# Mutations at the interface of an antibody Fv with toxin HicA

Target, toxin HicA (residues given without a prefix): MTTPQKYRDVARFLRSRGWERTRQRGSHEVWSRTGGGAAFTLAQHRGEVSPGLIRQLQAAFDDTPSEWN

Starting Fv (heavy chain H: and light chain L:, each numbered sequentially): VH: EVQLVQSGAEVKKPGASVKVSCKASGYTFTKLFIHWVRQAPGQGLEWIGGIYPKSGYTKYRQKFQGRVTMTADTSTSTVYMELSSLRSEDTAVYYCARANPKDSSSTTRDGLDVWGQGTLVTVSS VL: DVQVTQSPSSLSASVGDRVTITCRSSQSTNPPFIKFSVSWYLHKPGKAPQLLIYEISKRASGVPDRFSGSGSGTDFTLTISSLQPEDFATYYCMQSYFESLTFGQGTKVEIK

Predicted complex (target, then binder):
């Protein structure tokens, strides 16, 4: 069962793997990784990332924190 | 001038390990992934894994998980790739390559823009 | 993992020919959450691979404009508009998927 996560914890997870925020359009941020060839949009509400978006990160990254369940 | 300079050729017996170095110069070493790619004789390019030197984070292709270890030494701007339990099919030229830092018109940043000269690893009995 | 298939595996061509190589990925580059990209490389025996195209269609520094890339979704194309003698080589596409990279199996372009 996926729960909302604090934006700063999600951002810390991404930054430790070389992802960085490359663009911001209002409440939506584009994250990409140098040489990674991928980008995705991260959105937050009141400093949290929704369970739906956390599920997408879990599907994409095979080693997300177990606390996100 | 950006360069990746690799260690010299190795000859190993099956079951041994090999450690190949890749020394980077001409850019900020910690900011870009270094990837390892190999080509066995008569075969295509095969990604092994990559390392983010700033954090030491590594990602390996599943096929190599458990046999490969990548490390970075920021004091010497050098990445190492160690492959253990060598088999004859591990005979290949091993390349290190740098993640492309250019992305002035898109949010995706892909490509391996600078490559080392390659290191031949021969595994024979 | 993402599967990346190139076609053809090899081709024979003459100097001046237009050559088209395709790359197909099992993972779409435009799902609603995430976007991916494809890059192309040239590889000759005894030399390191050379980046030709990044971000689907952008030429790397120093790459002649006879090389162009295009595509979207799961299908991508490298085109050489007029083959030159130095272009006989093996060509690879590569797709990233988050933190993993996958090369196609390669396309060898040979003299006819």
């Amino acid at each position: 069962m996926t729960t909302p996560q604090k934006y700063r914890d999600v951002a810390r997870f991404l930054r430790s793997r070389g992802w960085e925020r490359t663009r911001q359009r209002g409440s939506h941020e584009v994250w990409s990784r140098t040489g990674g060839g991928a980008a995705f949009t991260l959105a937050q509400h009141r400093g949290e990332v929704s369970p739906g978006l956390i599920r997408q990160l879990q599907a994409a990254f095979d080693d997300t924190p177990s606390e996100w369940n | 001038e950006v360069q990746l300079v690799q260690s010299g050729a190795e000859v190993k017996k099956p079951g041994a390990s090999v450690k190949v170095s890749c020394k980077a110069s001409g850019y900020t070493f910690t900011k870009l992934f270094i990837h390892w790619v190999r080509q066995a004789p008569g075969q295509g390019l095969e990604w092994i894994g990559g390392i983010y030197p700033k954090s030491g984070y590594t990602k390996y292709r599943q096929k190599f998980q458990g046999r490969v270890t990548m490390t970075a030494d920021t004091s010497t701007s050098t990445v190492y790739m160690e492959l253990s339990s060598l088999r004859s099919e591990d005979t290949a030229v091993y390349y290190c390559a740098r993640a492309n830092p250019k992305d002035s018109s898109s949010t995706t940043r892909d490509g391996l823009d600078v490559w080392g000269q390659g290191t031949l690893v021969t595994v024979s009995s | 993992d993402v599967q990346v298939t190139q076609s053809p595996s090899s081709l024979s061509a003459s100097v001046g020919d237009r050559v088209t190589i395709t790359c197909r990925s099992s993972q779409s580059t435009n799902p609603p959450f995430i976007k991916f990209s494809v890059s192309w490389y040239l590889h000759k025996p005894g030399k390191a691979p050379q980046l030709l195209i990044y971000e689907i269609s952008k030429r790397a520094s120093g790459v002649p404009d006879r090389f162009s890339g295009s595509g979207s979704g799961t299908d991508f194309t490298l085109t050489i508009s007029s083959l030159q003698p130095e272009d006989f080589a093996t060509y690879y596409c590569m797709q990233s998927y988050f933190e993993s990279l996958t090369f196609g199996q390669g396309t060898k372009v040979e003299i006819k």

All structures and binding effects described here are computed rather than measured, so however plausible, they remain predictions.

## CDR-H3 and CDR-L1 around the target's glycine-rich loop

Round 1 combines H:Thr108→Val with H:Gly111→Ser and gives a large predicted loss. In the starting design, H:Thr108 rests against the target's Gly37 and Ala38, while H:Gly111 just grazes Gly35. The variant cannot be placed reliably on the target. Removing a hydroxyl or replacing a flexible glycine may disturb CDR-H3, but the effects cannot be separated. The starting design remains the running best.

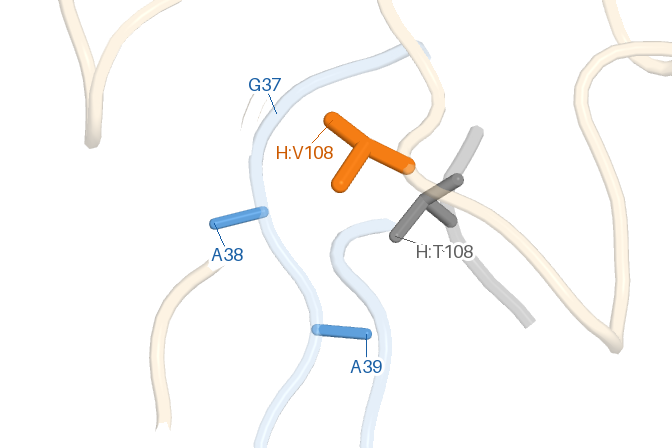
H:Thr108→Val beside Gly37, Ala38 and Ala39, with the old side chain gray, the new one orange and target residues blue. In every panel, a dashed line is a polar contact in that particular model; a bond that most other predictions lack is treated as absent in the text.

In round 2, H:Lys59→Tyr with L:Phe36→Asn is predicted to diminish binding. The lysine, in CDR-H2, forms a salt bridge with Asp62, and the phenylalanine, in CDR-L1, lies against Ala38. No dependable binding mode emerges, so the loss of a charge pair and of nonpolar surface are only possible causes. Neither mutation is kept.

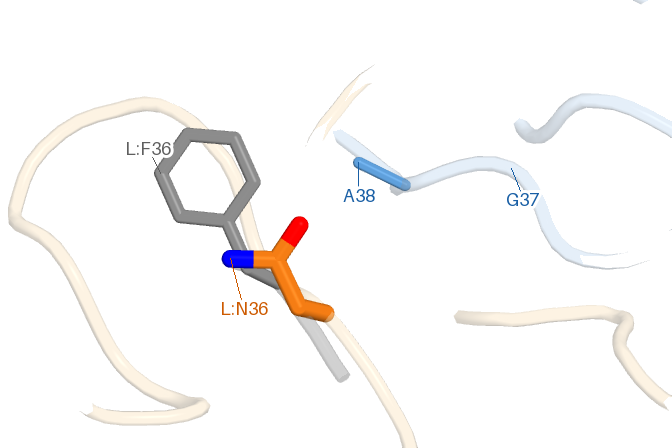
L:Phe36→Asn near the target's Gly37 and Ala38.

Round 3 pairs H:Arg109→His with L:Ser37→Leu and is predicted to be tolerated. The arginine forms a salt bridge with Glu20, hydrogen-bonds to Ser32, contacts Arg33 and Thr34, and pairs its backbone with that of Gly35–Gly37. Histidine retains only the Arg33 and Thr34 contacts and a hydrogen bond to Glu20, while leucine gives up the serine's backbone bond to Gly37. New contacts elsewhere, including a hydrogen bond from H:His35 to Gly35, may compensate. The running best is unchanged.

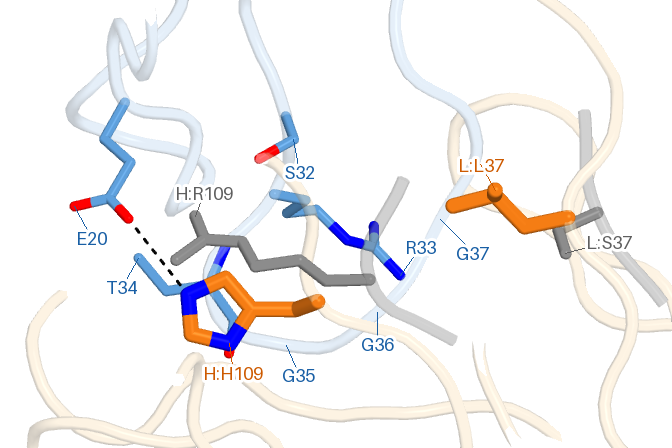
H:Arg109→His and L:Ser37→Leu with the target's Glu20 and Ser32–Gly37.

For H:Ala99→Gly with L:Phe36→Ala, in round 4, the computed effect is neutral. H:99, at the base of CDR-H3, only skims the target in either form, and alanine at L:36 loses most of the contact with Ala38. Backbone hydrogen bonds are redistributed: H:Arg109 loses its bond to Gly35 and L:Ser37 its bond to Gly37, while L:Phe98 gains one to Ala38. The pair is not carried forward.

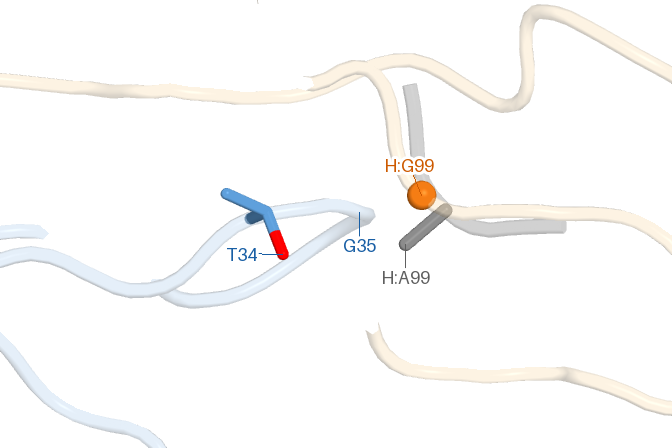
H:Ala99→Gly next to the target's Thr34 and Gly35.

The round 5 variant, carrying H:Gly111→Leu and L:Ser37→Arg, is expected to be a weaker binder. Both original residues are small and face the glycine-rich loop, with H:Gly111 near Gly35 and L:Ser37 bonded to the backbone of Gly37. The variant's position on the target is uncertain, and it is set aside. As in round 1, a side chain at H:111 may be hard to accommodate, although the arginine could also be responsible.

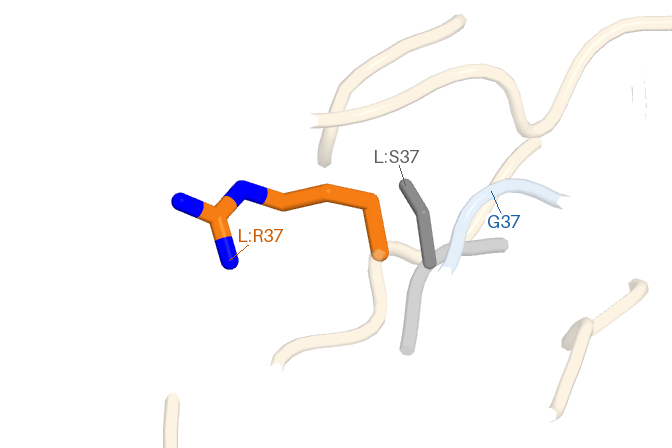
L:Ser37→Arg beside the target's Gly37.

## Aromatic contacts and the residues lining the loop

Round 6 introduces H:Phe33→Met and H:Ala99→Pro, which together are computed to be strongly unfavorable. The CDR-H1 phenylalanine lies against Arg17 and Arg33, and H:Ala99 sits at the edge of Thr34 and Gly35. No trustworthy complex is obtained for the variant. Methionine lacks the flat face that suits arginine side chains, and proline may distort the base of CDR-H3. Both are dropped.

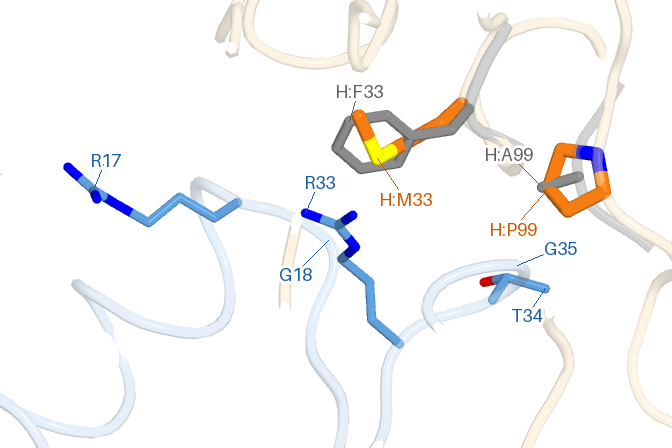
H:Phe33→Met and H:Ala99→Pro, with the variant laid onto the earlier design's pose, near the target's Arg17, Gly18 and Arg33–Gly35.

L:Ile34→Tyr, alone in round 7, leaves predicted binding about the same. Isoleucine contacts Ala38, Ala39 and Phe40, whereas tyrosine engages only Phe40. Contact between the aromatic rings may make up for the narrower footprint. The running best keeps isoleucine.

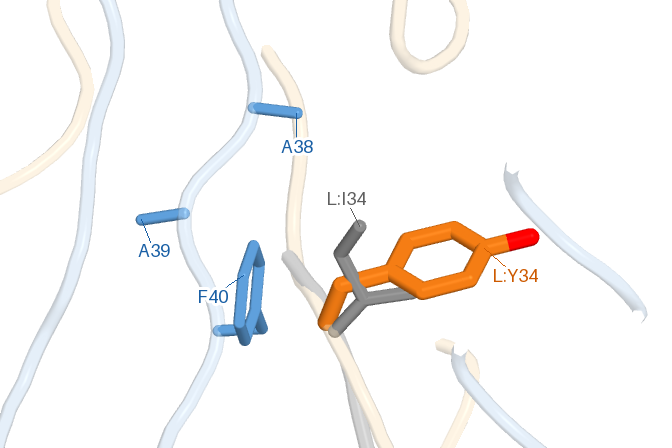
L:Ile34→Tyr alongside the target's Ala38, Ala39 and Phe40.

Round 8 tests H:Asn100→Gln with L:Ser96→Ala and yields neither a predicted gain nor a loss. H:100 is marginal to the interface with either amide. In CDR-L3, alanine still touches Gly36 but loses the serine's hydrogen bond to that backbone and its contact with Gly37. The hydroxyl therefore appears dispensable in this combination. Neither mutation is adopted.

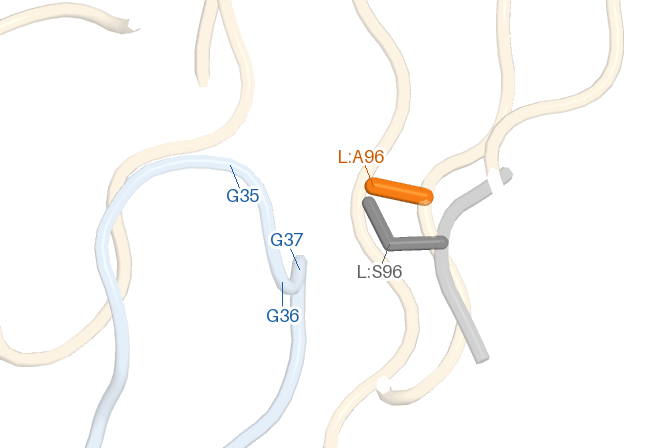
L:Ser96→Ala facing the target's Gly35, Gly36 and Gly37.

In round 9, H:Arg109→Gln and L:Phe33→Tyr bring a predicted loss. Of the arginine's network, glutamine preserves only a backbone hydrogen bond to Gly35, and unlike the histidine of round 3 it does not engage Glu20. L:Phe33 nestles in a largely nonpolar patch formed by Phe40, Leu53, Gln56 and Leu57, whereas tyrosine merely brushes Ala39, Phe40 and Gln56, perhaps because its hydroxyl is costly to bury. Either change could account for the result, and the starting design is still the running best.

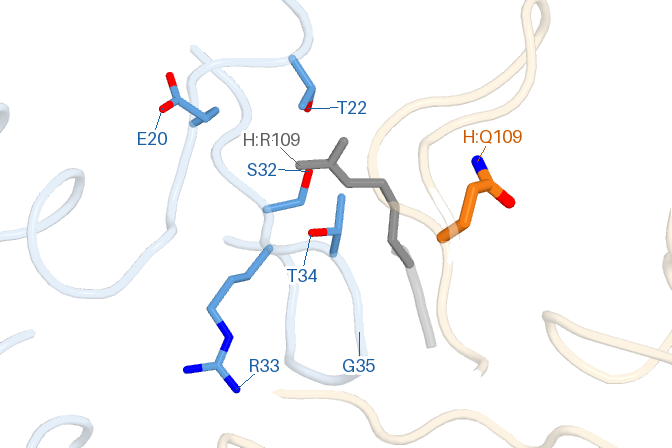
H:Arg109→Gln with the target's Glu20, Thr22 and Ser32–Gly35.

## CDR-H1, CDR-H2 and CDR-L3 on the flanks of the loop

Round 10 joins H:Leu32→Met to H:Ala99→Gly and is predicted to boost binding. Methionine contacts Thr34 as leucine does, and glycine, like alanine, lies just within reach of Thr34 and Gly35, so the direct contacts do not explain the result. Nearby, the backbone of H:Phe33 gains a hydrogen bond to Thr34, suggesting a small adjustment of CDR-H1, while H:Thr107 loses touch with Val30. The glycine also appears in the neutral round 4 pair, but neither mutation is tested alone. Both enter the running best.

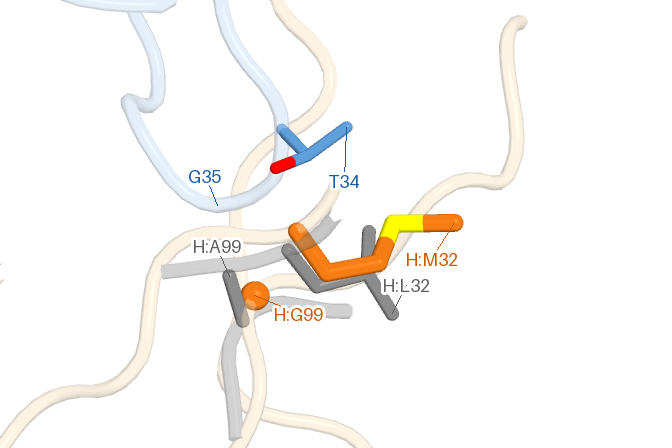
H:Ala99→Gly and H:Leu32→Met around the target's Thr34 and Gly35.

Round 11 makes the single mutation L:Phe98→Val, which is computed to be favorable. In the running best, this CDR-L3 phenylalanine contacts only Ala60, while valine reaches both Ala60 and Phe61. The neighboring L:Glu99 now meets Trp19, and the backbone of H:Ser104 hydrogen-bonds to Arg23. A compact nonpolar side chain probably fits the end of this target helix better than a large ring. Valine is carried forward.

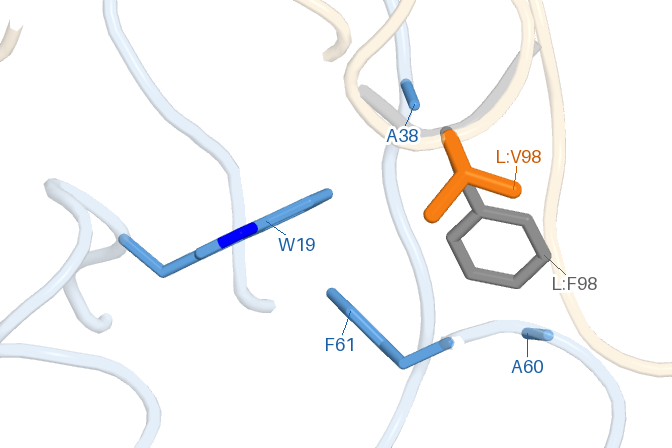
L:Phe98→Val among the target's Trp19, Ala38, Ala60 and Phe61.

H:Tyr57→Asp with H:Asp110→Thr, in round 12, is predicted to be severely damaging. The CDR-H2 tyrosine lies along Arg17 and hydrogen-bonds to it. Aspartate stays in contact but forms neither that bond nor a salt bridge, despite its complementary charge. Threonine at H:110 largely withdraws from Gly37. In addition, H:Lys59 comes close to the like-charged Arg17, and H:Arg109 loses its hydrogen bonds to Ser32, so the disturbance seems to spread beyond the mutated sites. The round 11 design remains the running best.

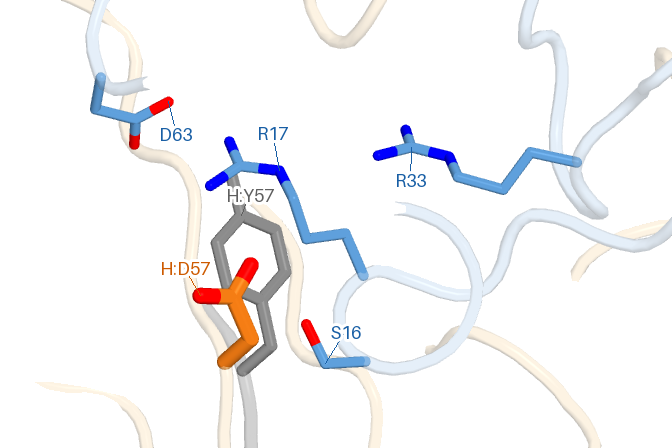
H:Tyr57→Asp with the target's Ser16, Arg17, Arg33 and Asp63.

## Contacts with the target's strands and helices

Round 13 combines H:Arg109→Pro and L:Val98→Ser, and the result is expected to be a weaker binder. Proline is modelled with backbone contacts to the glycine-rich loop, but without the Glu20 salt bridge or the Ser32 hydrogen bonds. Serine exchanges the nonpolar contacts with Ala60 and Phe61 for a hydrogen bond to the Ala60 backbone. These backbone interactions apparently do not replace what the side chains provide, and the pair is discarded.

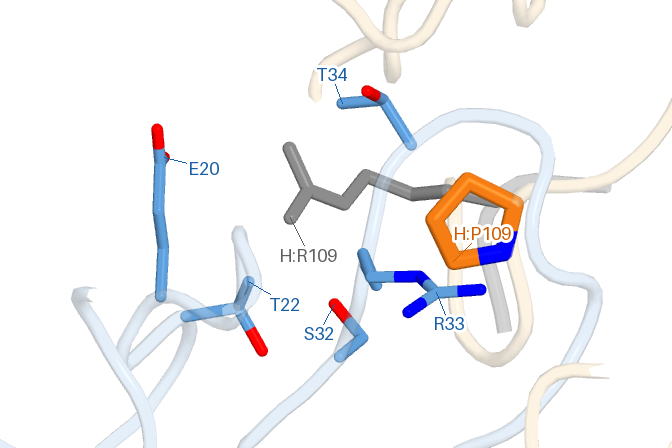
H:Arg109→Pro near the target's Glu20, Thr22 and Ser32–Thr34.

In round 14, H:Phe33→His with H:Thr107→Tyr is predicted to be advantageous. Unlike the methionine of round 6, histidine retains a flat ring. It sits against Gly18 and Arg33 and adds hydrogen bonds to Arg33, Thr34 and the backbone of Arg17. Tyrosine at H:107 gives up the threonine's backbone bond to Ser32 but covers Val30 as well as Arg23. Meanwhile, L:Glu99 loses both its salt bridge with Arg33 and its proximity to the like-charged Asp63. Better polar matching and broader packing may both contribute, and the two mutations join the running best.

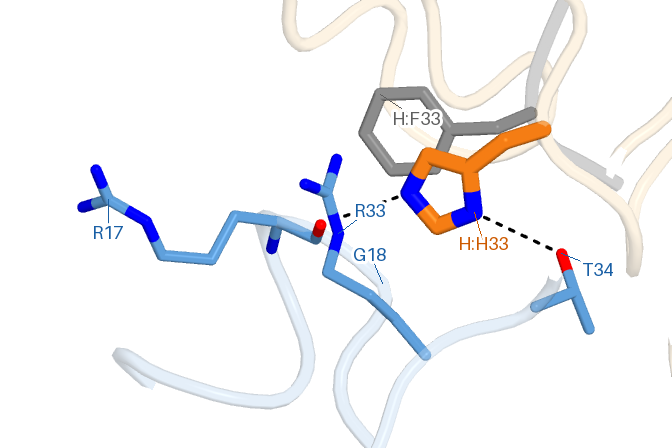
H:Phe33→His among the target's Arg17, Gly18, Arg33 and Thr34.

Round 15 pairs H:Asp103→Thr with L:Phe33→Thr and is computed to be unfavorable. H:103 trades a salt bridge with Arg23 for contact with Thr22. Threonine at L:33 gains hydrogen bonds to Gln56 and the Thr41 backbone but no longer reaches Leu57, and H:Thr108 loses its backbone pairing with Gly37 and Ala38. The new polar contacts seem insufficient to offset these losses, and neither mutation is retained.

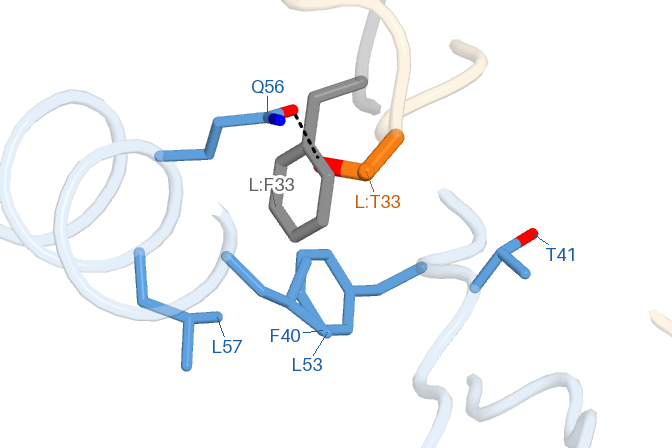
L:Phe33→Thr with the target's Phe40, Thr41, Leu53, Gln56 and Leu57.

## The interface as a whole

The best design overall is that of round 14, which is expected to be a much stronger binder than the starting Fv. It carries H:Leu32→Met, H:Phe33→His, H:Ala99→Gly, H:Thr107→Tyr and L:Phe98→Val, and its interface is predicted with confidence.

Final Fv: VH: EVQLVQSGAEVKKPGASVKVSCKASGYTFTKMHIHWVRQAPGQGLEWIGGIYPKSGYTKYRQKFQGRVTMTADTSTSTVYMELSSLRSEDTAVYYCARGNPKDSSSYTRDGLDVWGQGTLVTVSS VL: DVQVTQSPSSLSASVGDRVTITCRSSQSTNPPFIKFSVSWYLHKPGKAPQLLIYEISKRASGVPDRFSGSGSGTDFTLTISSLQPEDFATYYCMQSYVESLTFGQGTKVEIK

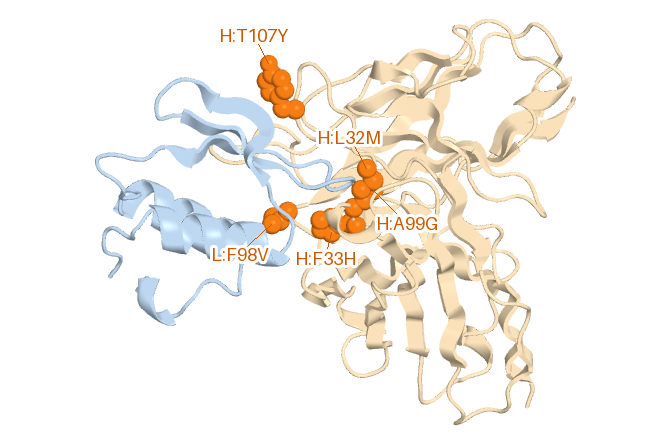
The whole final complex, with the target pale blue, the binder pale orange and the side chains that differ from the start shown as orange spheres.

The predictions favor a binder that holds the target's Gly35–Ala39 loop through backbone hydrogen bonds from H:Asn100, H:Thr108, H:Arg109, L:Lys35 and L:Ser37. Around this core, they favor a side chain at H:109 that bonds to Glu20, a hydrogen-bonding ring at H:33, and tyrosines at H:57 against Arg17 and at H:107 over Arg23 and Val30. The nonpolar sites appear to differ in size, with phenylalanine suiting L:33 and the smaller valine suiting L:98. Charge pairs from H:Lys59 to Asp62, H:Asp103 to Arg23 and L:Glu99 to Arg17 complete the modelled interface.

The predictions disfavor variants that replace H:Gly111, put proline at H:99 or H:109, place hydroxyl-bearing residues at L:33 or L:98, shorten H:Tyr57 to aspartate, or remove the charge at H:59 or H:103. These cautions are inferred from paired mutations, and among the predicted gains only that of L:Phe98→Val can be assigned to a single change.